# Minibinder design against an archaeal L7Ae family protein

The target is a ribosomal L7Ae/L30e/S12e/Gadd45 family protein from Candidatus Aenigmatarchaeota archaeon.

Target sequence: MDIIEKLPALNHTVGTNEVVKGIKAGRIDMVVFAKNCPEFLVKKIKETKSIEMYIFNGDQKNLGTRLGKPFPVALVGYENKGDHKSVIY

Starting minibinder: GYYYPYNPFNLMYQGNEFIIDPKTLKAMLGSKKGKELMSKLKDPKLIKKVKKLKKGEMPAKSEEAYDLFEDIMNYFSKNMPHEELKKYFQ

Predicted starting complex, target first:
Amino acid sequence: MDIIEKLPALNHTVGTNEVVKGIKAGRIDMVVFAKNCPEFLVKKIKETKSIEMYIFNGDQKNLGTRLGKPFPVALVGYENKGDHKSVIY
Amino acid sequence: GYYYPYNPFNLMYQGNEFIIDPKTLKAMLGSKKGKELMSKLKDPKLIKKVKKLKKGEMPAKSEEAYDLFEDIMNYFSKNMPHEELKKYFQ
């Protein structure tokens, strides 16, 4: 998985179960993991659907802060609304 | 050097995996800050899950503890001002 420095400026979903629900519904087509996201959560996302997956260059605390959350965030899902690559590169 | 006290809600780690398991979650929620935060929880389903965890009835899987942690955090993100919630993680 590629490492990224910028997050998409798109609607995001926090919470592994909420992200899985969004993937199954076709609403979420990209997931970004914290650098130290537990492997069992990464596996859960991979087993749900083959989608774009990236690693944020920061731990769960850094990812939480980047998303405006005061708590650690292991992973985040993004809605399918255009070209993610032009936003994250 | 000066070492800051361990805060269960703001766990200090140095590149190590941050993993919530049932024991760690129980300790976080049973701390002074955790008890205060839980007293403001008004979702009956989450209250029931927290009570089960405190009684040791919750399954001992880390994935399920992560789910509960994330559900609680999402609840407070929607129902508490950011600056108030932030105080529990300082």

All structures and outcomes here are computed predictions, and none has been checked by experiment.

## 1. M73→P + F89→Y

This mutant is expected to hurt binding badly, and it yields no reliable model of the complex. In the starting design, binder M73 in helix 4 and F89 in helix 5 both rest on target F71, with F89 also against target P70. Proline may disrupt the helix, while tyrosine adds a hydroxyl to a nonpolar contact. Either could be responsible.

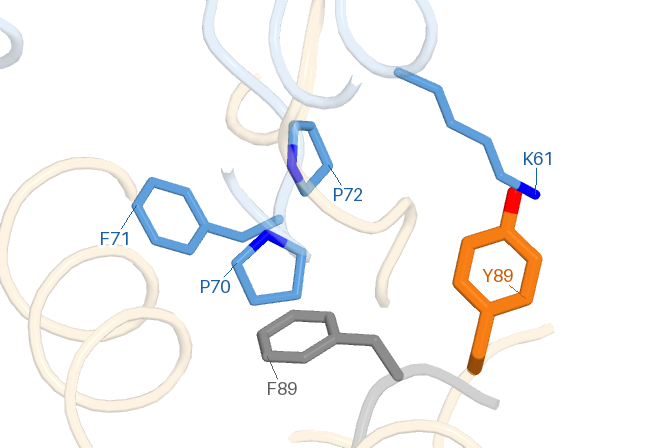
F89→Y laid onto the earlier pose near target P70, F71 and P72, with the old side chain gray, the new one orange and target residues blue. The close-ups each come from a single predicted structure, whose polar contacts are dashed; the text follows the consensus of the predictions, so the two can differ.

## 2. D67→Q + E70→S

A large loss in binding is expected, and the binder cannot be placed with confidence. Both edits remove acids from helix 4. Binder D67 forms a salt bridge with target K44, while E70 lies against target G15 and T16 and hydrogen-bonds to both the backbone and side chain of T16. Glutamine lacks the charge for the bridge, and serine is probably too short to replace E70.

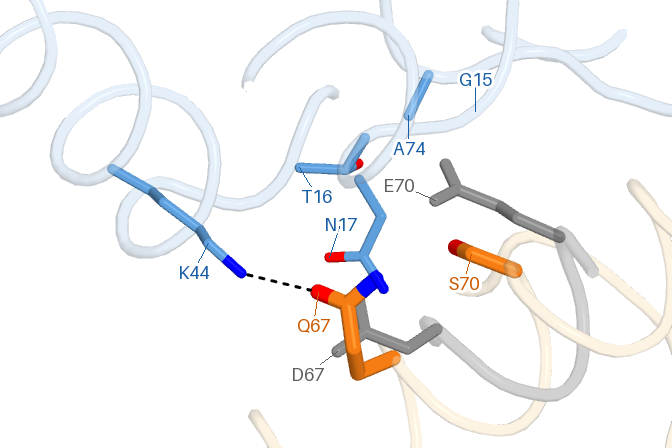
E70→S and D67→Q with target G15, T16, N17 and K44.

## 3. I19→E + F69→V

The pair is expected to hurt. Binder I19, in a loop, only grazes target P38 and F40. As glutamate it hydrogen-bonds to target N36 and lies against Q60 and P72 in a shifted pose. In helix 4, valine gives up the contact that F69 makes with target P72.

Binder I20 now reaches target P72 and binder D71 bonds to target N17, but binder F18 leaves target Q60 and P72, and binder S62 leaves target F40. The new contacts apparently do not repay the lost packing.

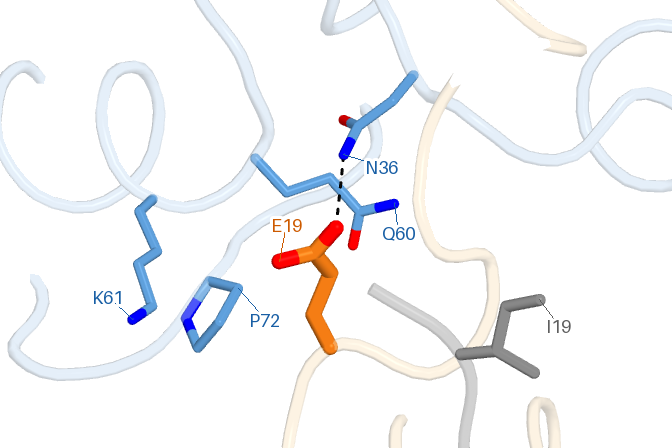
I19→E near target N36, Q60 and P72, with the old binder laid onto the new pose.

## 4. E17→I + F89→Y

These edits are expected to hurt severely and leave the binding mode unresolved. Binder loop residue E17 only brushes target N36, whereas F89 sits on target P70 and F71. Tyrosine at 89 has now appeared in two unfavorable mutants, which suggests the hydroxyl is unwelcome, though the accompanying edit could be at fault each time.

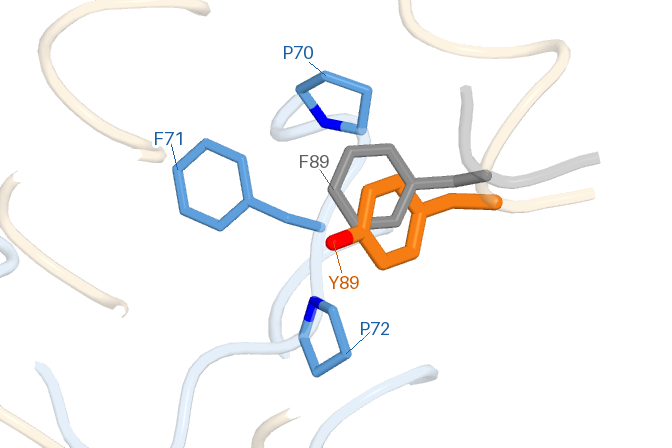
F89→Y beside target P70, F71 and P72.

## 5. M73→H + L85→A

Here the edits are expected to hurt greatly, and no dependable pose emerges. Binder M73 and L85 meet target F71 from helices 4 and 5, and L85 also touches target P70. Histidine is more polar than methionine and alanine much smaller than leucine, so together they probably weaken the hydrophobic cover over this target loop.

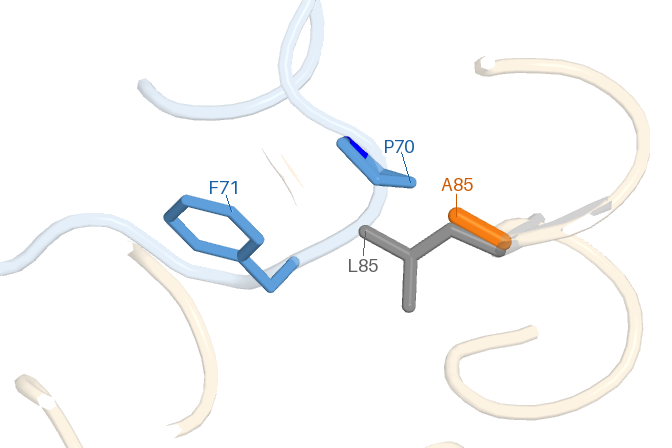
L85→A next to target P70 and F71.

## 6. E17→W + Y66→I

The mutant is expected to do major harm to binding, with its placement left uncertain. Binder Y66 in helix 4 lies across target P38, F40 and L41 and hydrogen-bonds to target Q60. Isoleucine stays hydrophobic but has neither the reach nor the hydroxyl. That seems the likelier cause, although a bulky tryptophan at binder position 17, near target N36, could also interfere.

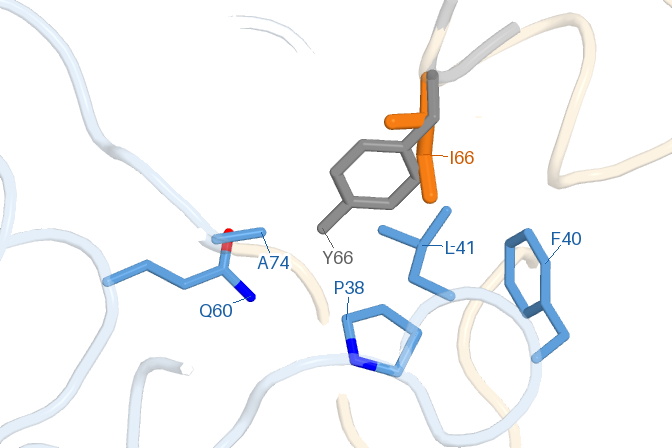
Y66→I among target P38, F40, L41, Q60 and A74.

## 7. E63→F + D67→T

This combination is expected to help a great deal, and it becomes the working design. Before the edits, both helix 4 acids form salt bridges with target K44, and E63 also lies against that lysine and target F40. Binder F63 now spreads across target T16, F40, L41 and K44, while T67 settles against target T16 and N17. Binder Y66 gains target A74, binder F89 gains target P72, and binder D71 hydrogen-bonds to target N17.

Covering the hydrophobic patch appears to be worth more than the salt bridges, which often contribute little when exposed to water. The credit belongs to the pair. In hindsight, the loss in mutant 2 more likely comes from E70→S, since the charge at 67 is dispensable here.

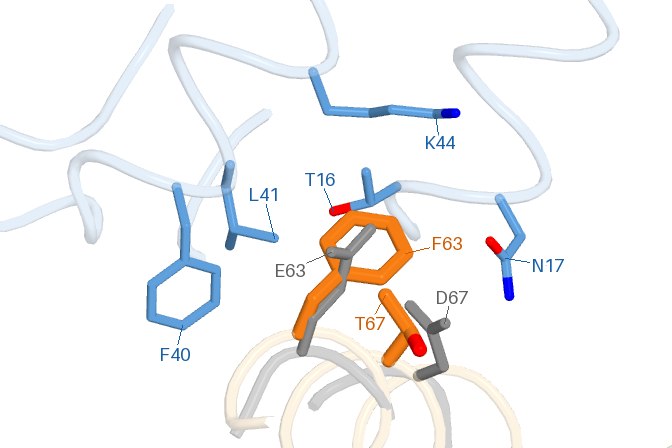
E63→F and D67→T with target T16, N17, F40, L41 and K44.

## 8. E64→Y + M73→G

Against the new working design, these edits are expected to hurt heavily, and the model finds no convincing arrangement for the complex. Binder E64 has no steady contact with the target. Glycine at 73 removes the side chain that meets target F71 and tends to destabilize a helix, making it the more obvious suspect.

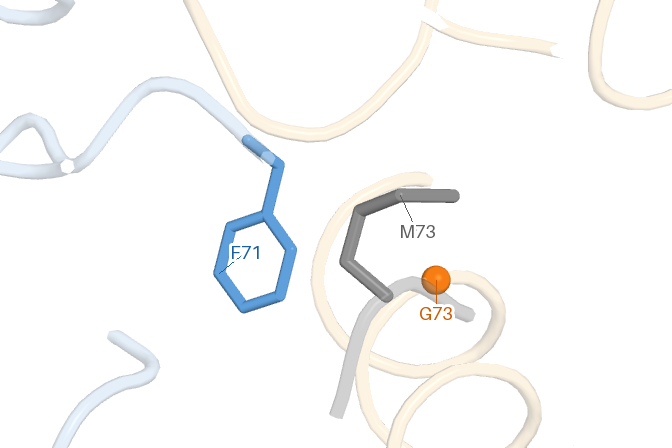
M73→G beside target F71.

## 9. D21→T + M73→G

This mutant is also expected to hurt by a wide margin. Binder loop position 21 makes no lasting target contact as either aspartate or threonine. Binder G73 scarcely reaches target F71, and binder F89 loses target P72. Two large losses with different partner edits point toward the missing methionine, although neither tests it alone.

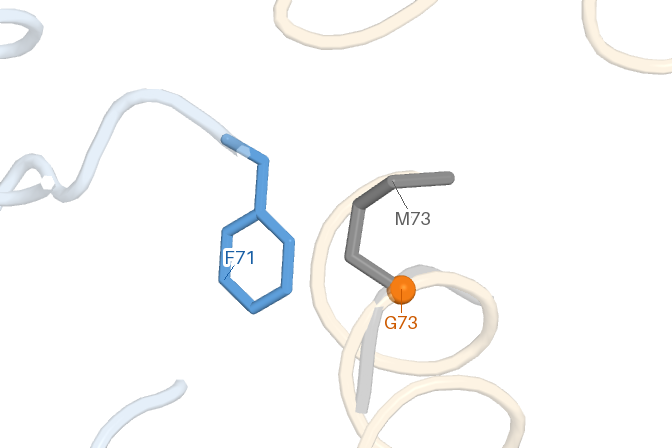
M73→G and target F71.

## 10. Y13→I + E36→I

The edits are expected to help, and both are carried into the working design. Binder Y13, in a loop, rests on target P38 and F40, but I13 has no steady target contact. Binder I19 takes up those same target residues instead. Binder N74 gains packing against target V14, while binder F63 loses target T16 and binder F89 loses target P72.

Position 36, in binder helix 2, stays out of the interface before and after. Removing the tyrosine may let the loop settle better, but the contacts do not clearly explain the gain or show which edit provides it.

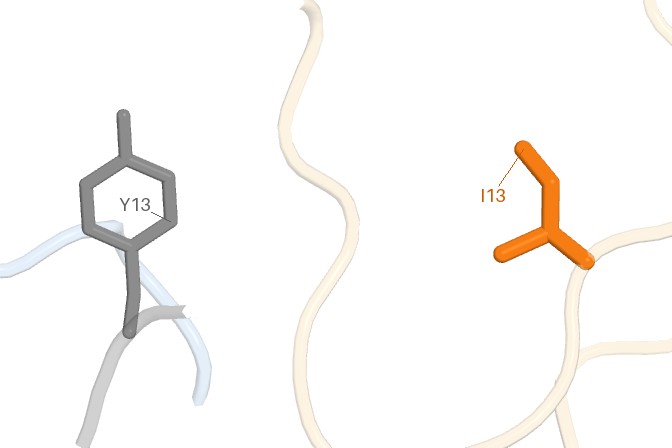
Y13→I with the old binder laid onto the new pose and no target residue close enough to be drawn.

## 11. N74→Y + H82→V

This change is expected to hurt. Binder N74 in helix 4 touches target V14 and hydrogen-bonds to its backbone, and tyrosine keeps only the packing. In helix 5, binder H82 rests on target P70, whereas the shorter valine just skims G68 and P70. A new backbone hydrogen bond from binder N16 to target N36 seems too little to offset these losses.

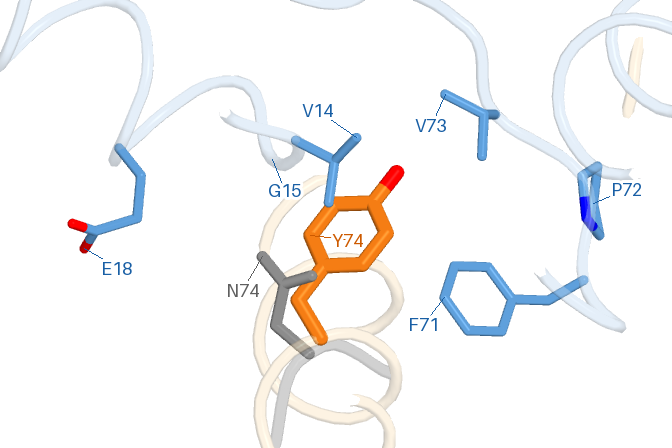
N74→Y near target V14, G15, E18 and F71.

## 12. Y6→S + E70→L

The pair is expected to hurt substantially. Serine drops the contact between binder loop residue Y6 and target P72. Leucine at 70 cannot form the hydrogen bonds to target T16 and only grazes the surrounding residues, probably leaving polar groups on the target without a partner.

The disturbance spreads: binder I19 and S62 lose target F40, and binder F63 loses target L41. Binder I13 and E17 pick up target K61 and P38, respectively, but binder K45 comes near the like charge of target K21.

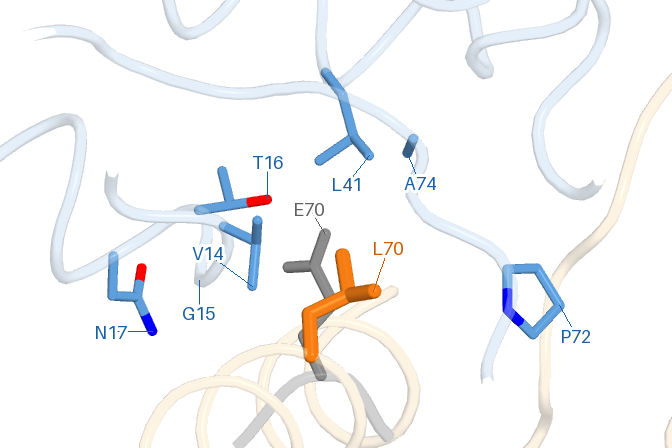
Y6→S's partner edit, E70→L, among target V14, G15, T16, L41, P72 and A74.

## 13. F18→Y + E70→R

A steep drop in binding is expected, with no trustworthy pose to inspect. Binder F18 lies in a loop against target Q60 and P72, where an added hydroxyl might not fit. Arginine at 70 is the more drastic edit, replacing a hydrogen-bond acceptor at target T16 with a longer, positively charged donor.

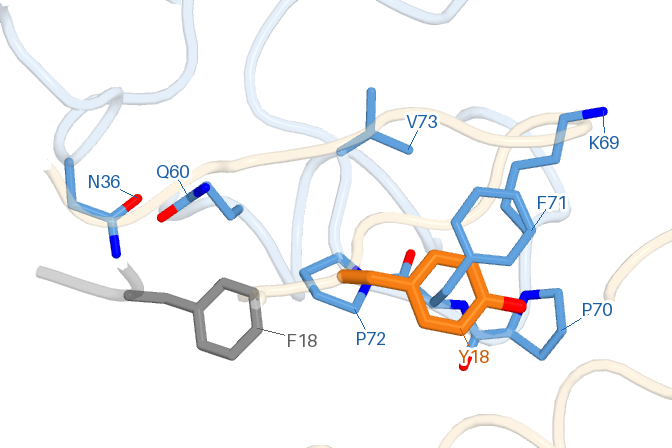
F18→Y laid onto the earlier pose near target N36, Q60 and P72.

## 14. N74→E + F89→L

These edits are expected to hurt. Binder E74 still touches target V14 and gains a salt bridge with target K69, but loses the hydrogen bond to the V14 backbone. Leucine at 89 keeps target P70 and F71, though with a smaller side chain. Binder N16 bonds to target N36 and binder H82 to the backbone of target G68, while binder I19 loses target F40.

Both replacements of N74 give up the same backbone bond, suggesting that its amide is well placed, although each comes with a second edit.

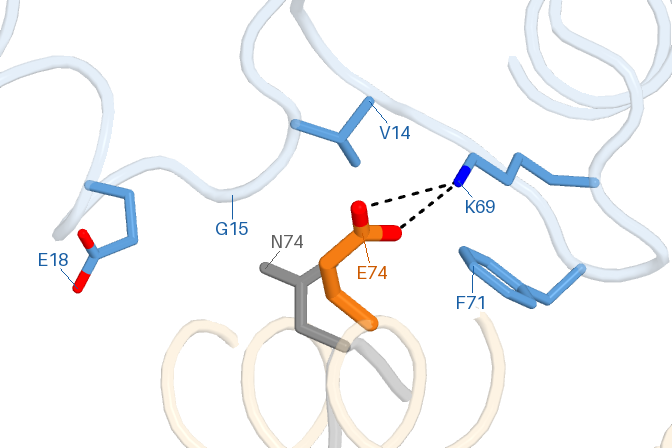
N74→E with target V14, G15, E18, K69 and F71.

## 15. M73→L + K86→M

The mutant is expected to hurt binding. Binder L73 still meets target F71, and M86 in helix 5 still meets target P70, so the contacts do not explain the loss. Flexible methionine may fit the target's ring better than branched leucine, or the charge of binder K86 may matter.

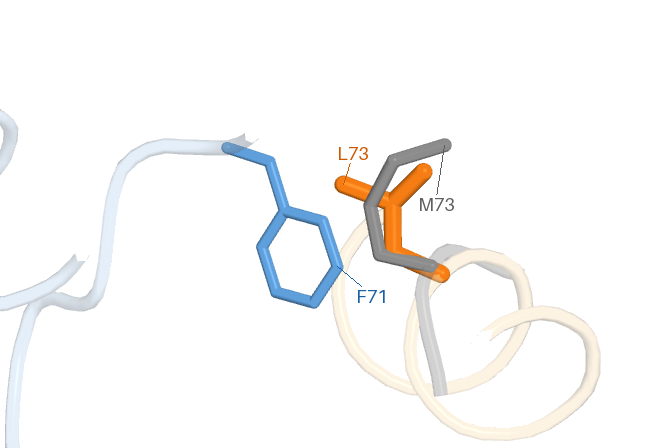
M73→L against target F71.

## 16. Y2→R + E70→I

This pair is expected to hurt sharply, and the binder's position becomes uncertain. Binder Y2 sits in a loop without a steady target contact. Isoleucine at 70, like leucine, cannot hydrogen-bond to target T16. Serine, leucine, arginine and isoleucine here all accompany large losses, which implicates the missing glutamate even though none is tested alone.

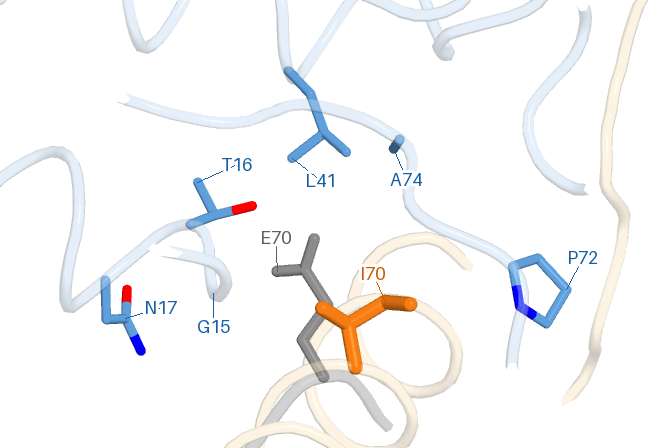
E70→I near target G15, T16, N17, L41, P72 and A74.

## The final design and what the target favors

The best design is mutant 10, carrying Y13→I + E36→I + E63→F + D67→T. It has a confidently modelled interface and is expected to bind far better than the starting design.

Final minibinder: GYYYPYNPFNLMIQGNEFIIDPKTLKAMLGSKKGKILMSKLKDPKLIKKVKKLKKGEMPAKSFEAYTLFEDIMNYFSKNMPHEELKKYFQ

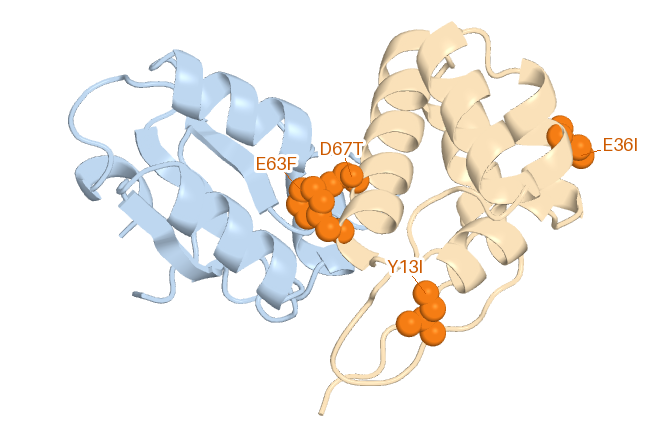
The final complex, with the target pale blue, the binder pale orange and side chains that differ from the start as orange spheres.

The predictions favor hydrophobic cover over target P38, F40 and L41, supplied by binder I19, F63 and Y66, with the hydroxyl of Y66 bonding to target Q60. Phenylalanine at 63 together with a small, neutral threonine at 67 is preferred to two acids aimed at target K44. Isoleucines at binder positions 13 and 36 are favored as a pair, though neither makes steady contact.

The target's P70–F71–P72 loop appears to want large, mostly nonpolar side chains. Binder M73, L85 and F89 gather on F71, binder H82 and K86 flank P70, and binder Y6, F18 and F69 cover P72. At target V14 to N17, the predictions favor specific polar partners: above all binder E70 for T16, along with N74 for the V14 backbone and D71 for N17.

Because every mutant combines two edits, these preferences for single positions remain inferences. They argue against replacing binder E70 or M73, shrinking the side chains that cover either hydrophobic patch, adding a hydroxyl at 89, or trading the backbone hydrogen bond of N74 for a salt bridge.